# Fitting a nanobody to a helical face of a DUF1643 protein

The site on this DUF1643 domain-containing protein posed a mixed chemical problem. Its helices displayed leucines, valines and tyrosines among several acidic side chains, so a binder had to cover nonpolar surface while leaving hydroxyls and carboxylates with partners or access to water. The binder was a 116-residue nanobody.

Target sequence: MFYTDKKNIESIVVMSTNNEYRYRLTRTWDSEKKFVGVLMLNPSKANSLKTDDTIMNLTNYLIDNNYGGVDIVNMYAYMATKPSDLQYRDLAYEVYNDSYITDVAAERDMLVIAWGSDIKKYVKRKREVETLLLPYAHKLQCLEDLQGKSPRHPLLLSKDWGLVPYKFRYIK

Starting nanobody sequence: QVQLVESGGGLVQPGGRLRLSCAASGFKFPISLMQWYRQSPGTERELVAAINGILDKTDYGDSVKGRFTISRDNAKTTVYLEMNSLKPEDTATYYCSAFARFRDYWGRGTQVTVSS

The predicted pose of the binder on its target:
């Protein structure tokens, strides 16, 4: 006895015209289920079609936890190859990124803070983003690993990691 | 309907001052970013100034830093550009832009001409 199961995935990306800035990546696999906003450091190499390990791990985790889509934004829109390249970002393109962060936070019931657990990196920018998210504090979650570290980035995401409330750490 | 209406443009001598205004109306949701752009014939639009409504963060293009100031009214429906120490190279059409709910909106522009 066999059956066929067909699923569709809709993937939408918002890019700058020079293709160097990704403001938002939305993937939908079940429109009847809730979507999750996710805030990371800067865009990965994934595009509207091609995936990478970060997006794959996040998508599978959300599927297993009964969510129907993901809305990805970042602390930076610039698609830097390495962290030091962020210094070369152009204001004319980057200025829109804060608005995508707040618009996704407003639209979704939950926003997962996933910029990584290193408390000493990007402190000024993390403070700015936490300030942007003040109206949405009740929606904030993060990934916590088995050692209790949070907020974890999804690159090494395990099915055994949990979603826990995110409390602001860079503003008072 | 959503509208952005610029005003305050005109002819001014080098070293002069102008104040541009942009009134936003018809938005049924908060405006998260308001900006001024300018464009001279034969060039691409250039970011002049931006103001984020939540961070009180202002940003300026390199060519206008220290001379131009962007601000908003208390109701956050009007944005201003105070232009001081104007130079002939500031001659352009100045456009107001708003970004809200994943979309940008543009005014029709106001002309600024800096000439003797």
């Amino acid at each position: 006895m066999f059956y066929t199961d067909k699923k569709n995935i809709e993937s939408i990306v918002v890019m700058s015209t020079n293709n160097e800035y990704r403001y938002r990546l939305t993937r939908t696999w079940d429109s009847e289920k809730k979507f999750v906003g996710v805030l990371m450091l800067n865009p990965s190499k994934a595009n509207s079609l091609k995936t990478d390990d970060t997006i794959m791990n996040l998508t599978n985790y959300l599927i297993d936890n009964n969510y129907g889509g993901v809305d990805i934004v970042n602390m930076y829109a610039y698609m830097a190859t390495k962290p030091s390249d962020l210094q070369y970002r152009d204001l004319a393109y980057e200025v829109y990124n804060d608005s995508y962060i707040t618009d996704v936070a407003a639209e979704r019931d939950m926003l997962v803070i996933a910029w990584g657990s290193d408390i000493k990196k990007y402190v000024k920018r993390k403070r700015e983003v936490e300030t942007l998210l003040l109206p949405y504090a009740h929606k904030l979650q993060c990934l916590e690993d088995l050692q209790g570290k949070s907020p974890r980035h999804p690159l090494l995401l395990s099915k055994d990691w949990g979603l826990v409330p995110y409390k602001f750490r860079y503003i008072k | 309907q959503v509208q952005l209406v610029e005003s305050g443009g005109g002819l001014v001598q080098p070293g002069g001052r102008l104040r541009l205004s942009c009134a936003a109306s018809g938005f049924k949701f908060p405006i998260s970013l308001m900006q001024w752009y300018r464009q001279s014939p034969g060039t691409e639009r250039e970011l002049v100034a931006a103001i984020n409504g939540i961070l009180d963060k202002t940003d300026y293009g390199d060519s206008v830093k220290g001379r131009f100031t962007i601000s908003r009214d208390n109701a956050k429906t009007t944005v201003y550009l105070e232009m001081n120490s104007l130079k002939p190279e500031d001659t352009a059409t100045y456009y107001c832009s708003a970004f809200a709910r994943f979309r940008d909106y543009w005014g029709r522009g106001t002309q600024v001409t800096v000439s003797s």

Residues are numbered sequentially along each chain, not by an antibody scheme. In the starting model, all three binding loops (CDR1, CDR2 and CDR3) met the target, as did the binder's framework residues Tyr37 and Leu47. Each trial introduced one or more substitutions into the running best. All structures and binding effects were computed, and none was tested experimentally.

## Trial 1: Phe102Asp

Binder Phe102, in CDR3, lay against target Arg24, Tyr100, Asp103, Val104 and Glu107, and its backbone hydrogen-bonded to that Asp103. Relative to the starting design, Phe102Asp made the nanobody a better predicted binder, and it was carried forward.

The aspartate kept only target Tyr100 as a partner, touching it and forming a hydrogen bond. That polar interaction may have compensated for the missing ring, although the smaller footprint made the gain hard to explain from contacts alone.

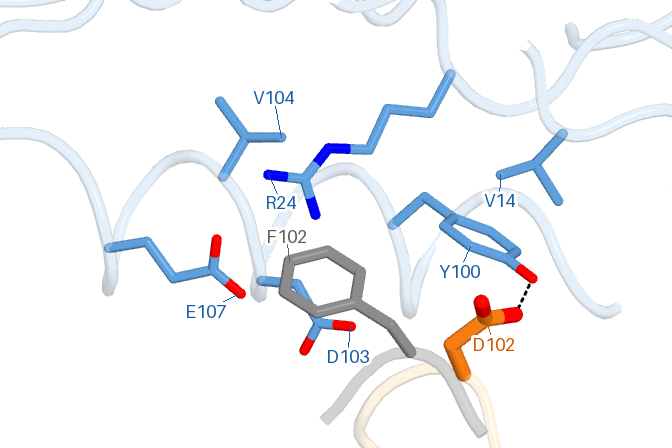
Phe102Asp, with the old side chain in gray, the new one in orange, and target residues including Arg24, Tyr100 and Asp103 in blue. The close-ups each come from a single predicted structure, whose polar contacts are dashed; the discussion ignores those that don't recur across predictions.

## Trial 2: Leu55Tyr

In CDR2, binder Leu55 rested on a helical patch formed by target Glu128, Thr131 and Leu132. When Leu55Tyr was put into the binder, predicted affinity fell sharply, so the leucine stayed.

The variant could not be placed reliably on the target. A plausible reading was that the long, rigid phenol did not fit where a compact aliphatic group had sat.

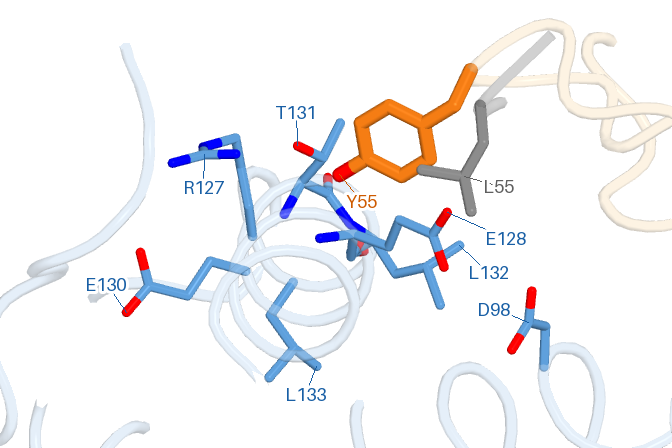
Leu55Tyr laid onto the earlier design's pose, with target residues including Glu128, Thr131 and Leu132.

## Trial 3: Leu55Trp

Leu55Trp put an indole in place of the same binder leucine, the one contacting target Glu128, Thr131 and Leu132. Once it was introduced, the nanobody became a much weaker binder in the prediction, and the change was discarded.

No dependable binding geometry emerged. Tryptophan is strongly hydrophobic, which suggested that nonpolar surface was of little use here without the appropriate size and shape.

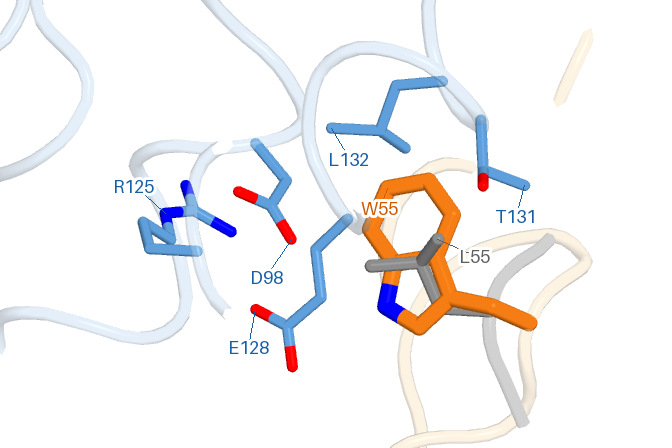
Leu55Trp superimposed on the earlier design's pose, near target Arg125, Glu128, Thr131 and Leu132.

## Trial 4: Asn52Leu

Binder Asn52, also in CDR2, made a hydrogen bond to target Asp98. The Asn52Leu variant's computed affinity sank far below that of the running best, and asparagine was retained.

The model gave no trustworthy arrangement of the complex. Leucine is close to asparagine in size, but its side chain cannot donate a hydrogen bond, so it may have left the target carboxylate facing hydrocarbon.

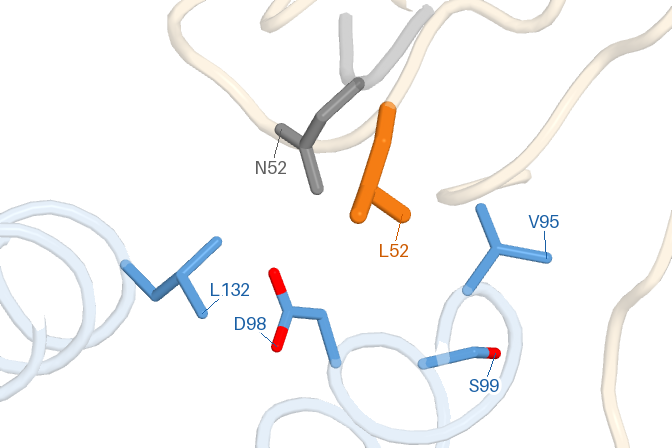
Asn52Leu with target Val95, Asp98, Ser99 and Leu132.

## Trial 5: Ile54His

Binder Ile54 made a nonpolar contact from CDR2 to target Leu132. With Ile54His, predicted binding deteriorated severely, leaving the running best unchanged.

The variant's placement was too uncertain to assign contacts. A flat, polar imidazole was presumably a poor replacement for a branched hydrocarbon beside the target leucine.

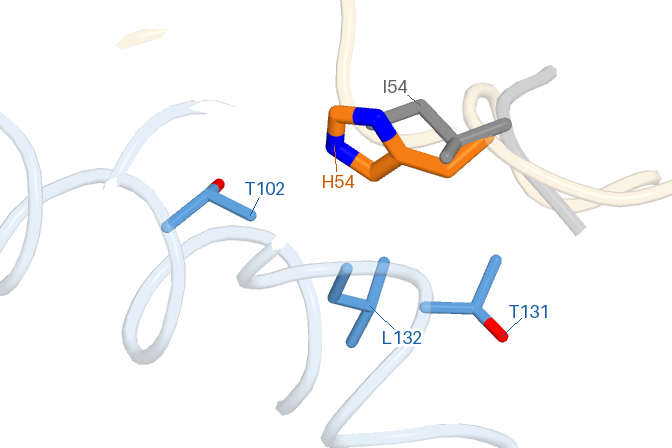
Ile54His laid onto the earlier design's pose, with target Thr102, Thr131 and Leu132.

## Trial 6: Asp104Glu

Binder Asp104, in CDR3, only grazed target Tyr96. The Asp104Glu variant was predicted to bind more tightly than the running best and took its place.

The glutamate lay against target Tyr96 and hydrogen-bonded to it. Since the charge was unchanged, the likely benefit was reach: an extra methylene let the carboxylate engage a tyrosine that the shorter side chain had scarcely met.

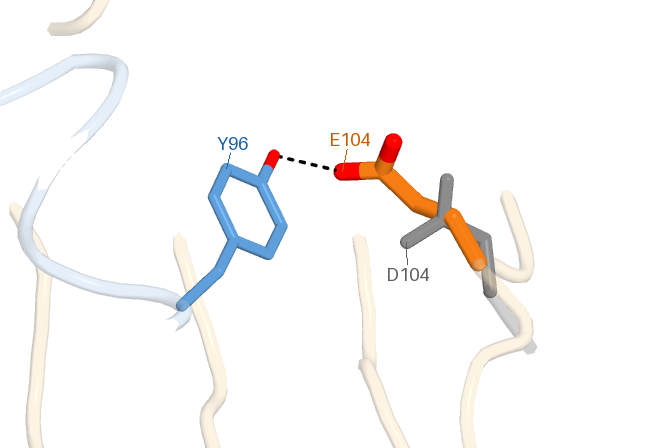
Asp104Glu beside target Tyr96.

## Trial 7: Leu55Phe

Binder Leu55 still sat against target Glu128, Thr131 and Leu132. Relative to the running best, Leu55Phe made the nanobody a far poorer predicted binder and was not kept.

As with tyrosine and tryptophan, no convincing complex was found. Phenylalanine has no polar group on its ring, so the shared problem was probably aromatic bulk or shape.

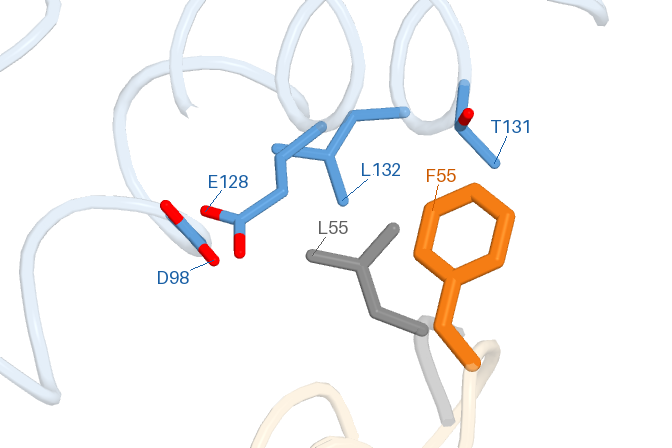
Leu55Phe overlaid on the earlier design's pose, with target Asp98, Glu128, Thr131 and Leu132.

## Trial 8: Leu33Tyr + Gln35Val + Phe99His

These binder positions surrounded target Tyr96. From CDR1, Leu33 touched it and target Val95, while Gln35 hydrogen-bonded to it. From CDR3, Phe99 covered target Tyr96, Ser99 and Tyr100. When Leu33Tyr + Gln35Val + Phe99His went into the binder, modeled affinity fell, and the set was dropped.

Binder Tyr33 kept only the contact with target Val95, which binder Val35 merely brushed. Binder His99 preserved the old ring's contacts and added hydrogen bonds to target Ser99 and Tyr100. Among other shifts, binder Tyr37 gained contacts with target Ala92 and Tyr96, while binder Asp102 lost its hydrogen bond to target Tyr100. The withdrawal of positions 33 and 35 from target Tyr96 may have outweighed the gains, but no substitution could be blamed individually.

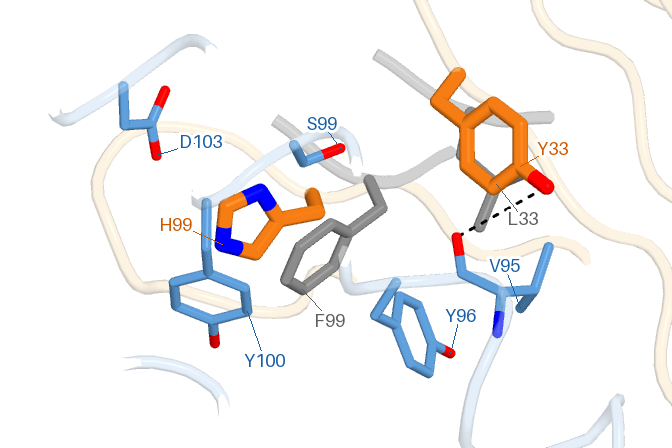
Phe99His and Leu33Tyr with target Val95, Tyr96, Ser99, Tyr100 and Asp103.

## Trial 9: Lys28Thr

Binder Lys28, in CDR1, had no persistent contact with the target. Once Lys28Thr was introduced, the nanobody became a weaker predicted binder, so lysine remained.

Threonine made no lasting contact either, and the interface did not explain the result. An effect on loop shape, or on long-range attraction to this acidic site, was possible.

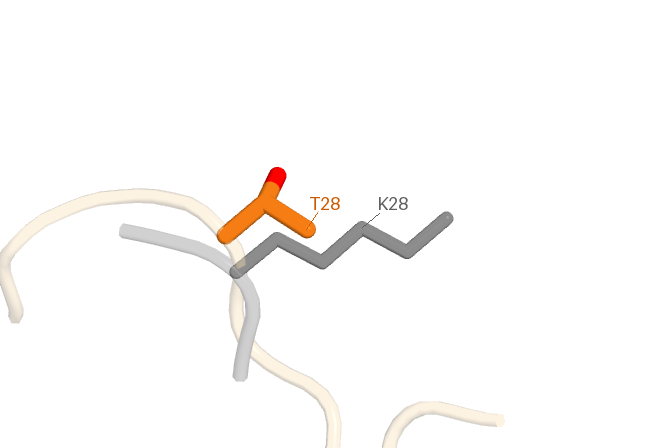
Lys28Thr, with no target residue close enough to be drawn.

## Trial 10: Gln35Gly + Phe99Leu + Arg101Leu

Binder Gln35 hydrogen-bonded to target Tyr96, binder Phe99 lay over target Tyr96, Ser99 and Tyr100, and CDR3's Arg101 skimmed target Ser99 and Asp103. The expected affinity of the Gln35Gly + Phe99Leu + Arg101Leu variant dropped far below that of the running best, and none of the substitutions was adopted.

The binding mode was left unresolved. Removing both an amide and a ring from around target Tyr96 could have undermined the center of the interface, though their effects were inseparable from that of losing the arginine.

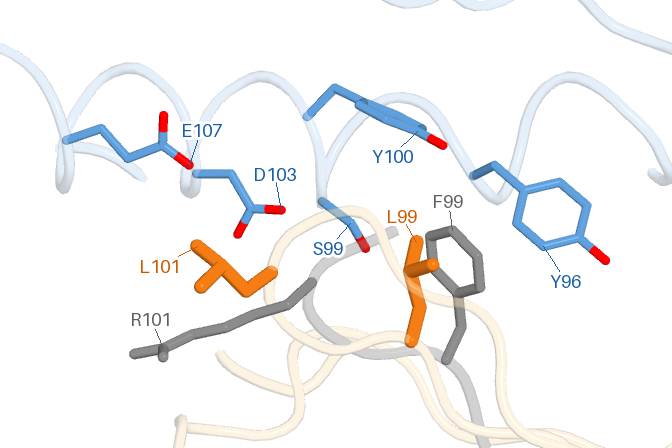
Phe99Leu and Arg101Leu with target Tyr96, Ser99, Tyr100, Asp103 and Glu107.

## Trial 11: Arg101Tyr

Here binder Arg101, with its marginal contacts to target Ser99 and Asp103, was changed alone. With Arg101Tyr, predicted binding improved, and the variant became the running best.

The tyrosine touched the same residues just as lightly. Elsewhere, binder Ser32 gained contact with target Asp98 and a hydrogen bond to the backbone of target Ser99, and binder Lys57 no longer sat near the like charge of target Arg125. Binder Gln35 lost its bond to target Tyr96, and binder Leu47 its contact with target Ala92. The benefit may therefore have come indirectly, through a small change in how the nanobody sat.

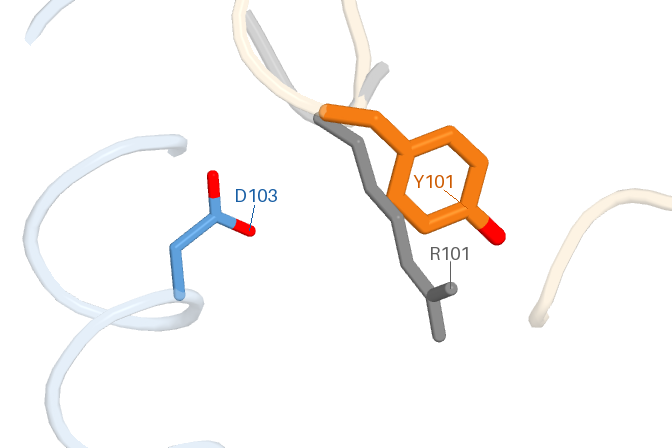
Arg101Tyr beside target Asp103.

## Trial 12: Ser32Gly

Binder Ser32, in CDR1, now leaned on target Asp98 and hydrogen-bonded to the backbone of target Ser99. The Ser32Gly variant was modeled as binding much less tightly than the running best and was set aside.

Glycine held no stable contact, and renewed hydrogen bonds from binder Gln35 and Tyr37 to target Tyr96 did not compensate. Losing the small polar side chain probably removed an anchor, and glycine may also have loosened the loop.

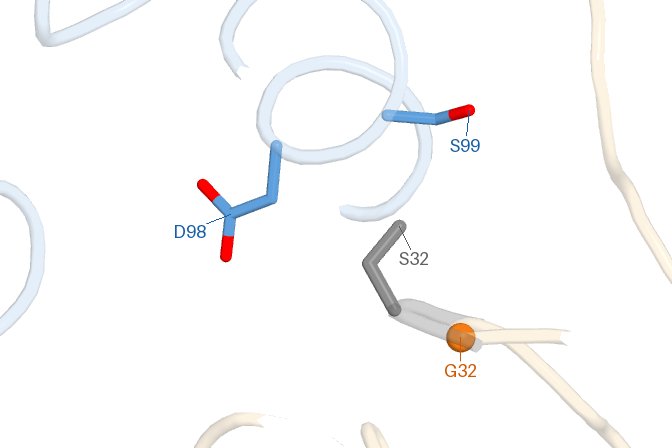
Ser32Gly with target Asp98 and Ser99.

## Trial 13: Leu55Val + Tyr101Leu + Asp102Asn

Binder Leu55 contacted target Glu128, Thr131 and Leu132. In CDR3, Tyr101 brushed target Ser99 and Asp103, and Asp102 touched and hydrogen-bonded to target Tyr100. Relative to the running best, Leu55Val + Tyr101Leu + Asp102Asn made a far poorer predicted binder and was rejected.

The valine no longer reached target Glu128, the new leucine only grazed target Asp103, and the asparagine preserved the aspartate's contacts. Binder Lys57 again approached target Arg125, a possible source of repulsion, although other contacts were gained. These modest changes did not clearly account for so large a loss or single out a cause.

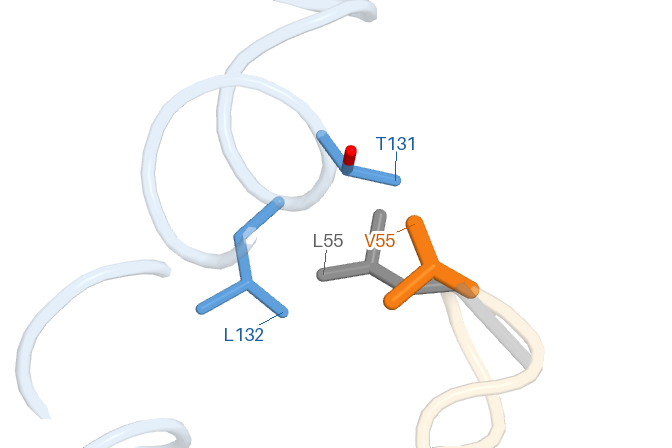
Leu55Val with target Thr131 and Leu132, the old binder laid onto the new pose.

## Trial 14: Ser32Thr + Gly53Leu + Asp102Phe

Binder Ser32 engaged target Asp98 and Ser99, CDR2's Gly53 had no regular partner, and binder Asp102 bonded to target Tyr100. When Ser32Thr + Gly53Leu + Asp102Phe was put into the binder, predicted affinity rose, and all three were carried forward.

The threonine touched and hydrogen-bonded to target Ser99, while the leucine found no consistent contact. The restored phenylalanine regained its broad footing on target Arg24, Tyr100, Asp103, Val104 and Glu107. Binder Gln35 and Tyr37 bonded to target Tyr96 again, though binder Asn52 lost its bond to target Asp98. Because aspartate had outperformed phenylalanine in trial 1, either the preference depended on the surrounding sequence or the other substitutions paid for the reversal.

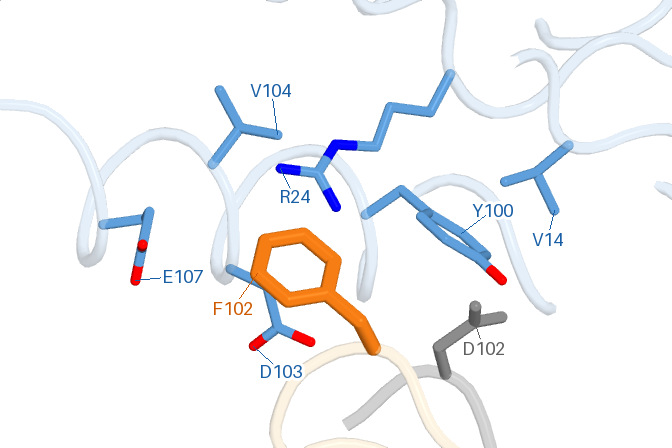
Asp102Phe with target residues including Arg24, Tyr100, Asp103, Val104 and Glu107.

## Trial 15: Tyr101Val

By now binder Tyr101 lay against target Glu107 and hydrogen-bonded to it, while its backbone bonded to target Asp103. Once Tyr101Val was introduced, the nanobody was computed to be a weaker binder, and tyrosine stayed.

Valine kept the backbone bond but lost target Glu107, and contacts shifted around binder Thr32, Asn52 and Ile54. In this setting, the tyrosine's length and hydroxyl probably mattered.

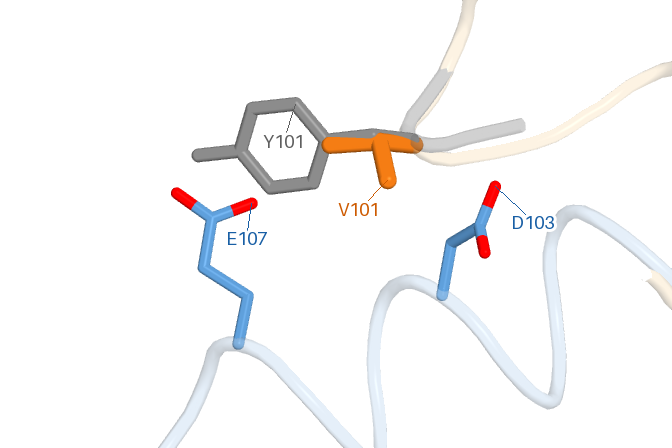
Tyr101Val with target Asp103 and Glu107.

## Trial 16: Leu55Ile

Leu55Ile moved the branch point of the binder side chain resting on target Glu128, Thr131 and Leu132. The variant's predicted affinity stayed about level with that of the running best, which kept its leucine.

Isoleucine held target Thr131 and Leu132 but not Glu128. That contact thus seemed dispensable when an aliphatic group of the same size covered the rest of the patch.

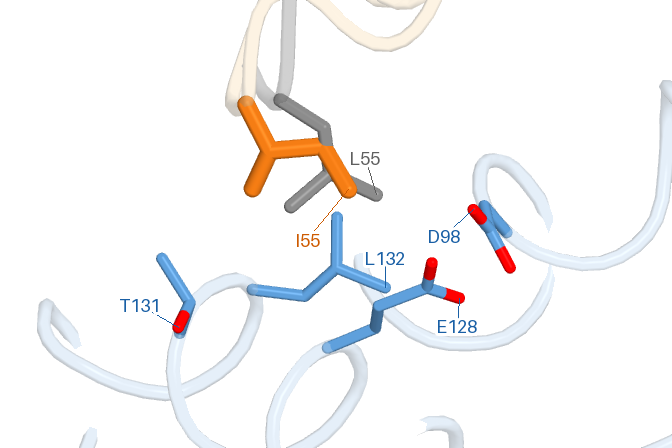
Leu55Ile with target Asp98, Glu128, Thr131 and Leu132.

## The resulting design

The overall best came from trial 14. It differed from the start by Ser32Thr + Gly53Leu + Arg101Tyr + Asp104Glu, with position 102 back at phenylalanine. It was predicted to bind far better than the starting nanobody, through a confidently modeled interface.

Final nanobody sequence: QVQLVESGGGLVQPGGRLRLSCAASGFKFPITLMQWYRQSPGTERELVAAINLILDKTDYGDSVKGRFTISRDNAKTTVYLEMNSLKPEDTATYYCSAFAYFREYWGRGTQVTVSS

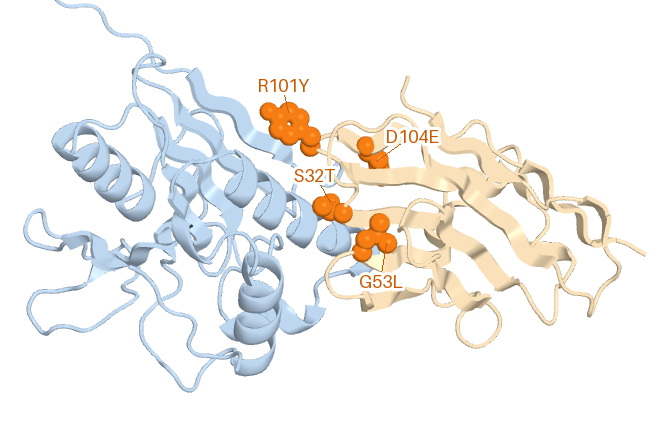
The whole final complex, with the target in pale blue, the binder in pale orange, and side chains that differ from the start as orange spheres.

## What this target wants from a binder

The predictions favored surrounding target Tyr96 with both nonpolar and polar partners: binder Leu33 and Phe99 for packing, and binder Gln35, Tyr37 and a glutamate at 104 for hydrogen bonds. Along the same helical face, they favored a small hydroxyl side chain at binder position 32, beside target Ser99, and a tyrosine at binder position 101 that could reach target Glu107. Binder position 102 accommodated either aspartate or phenylalanine against target Tyr100, with no preference established across backgrounds.

In CDR2, the models favored branched aliphatic side chains against target Leu132, namely isoleucine at 54 and leucine or isoleucine at 55, with a polar asparagine at 52. Binder Lys57 supplied a salt bridge to target Glu128 but was never varied.

The binder changes most clearly disfavored were aromatic rings at 55, histidine at 54, leucine at 52 and glycine at 32. The predictions also argued against replacing several partners of target Tyr96 at once, and against threonine for binder Lys28, even though that residue lay outside the contact surface.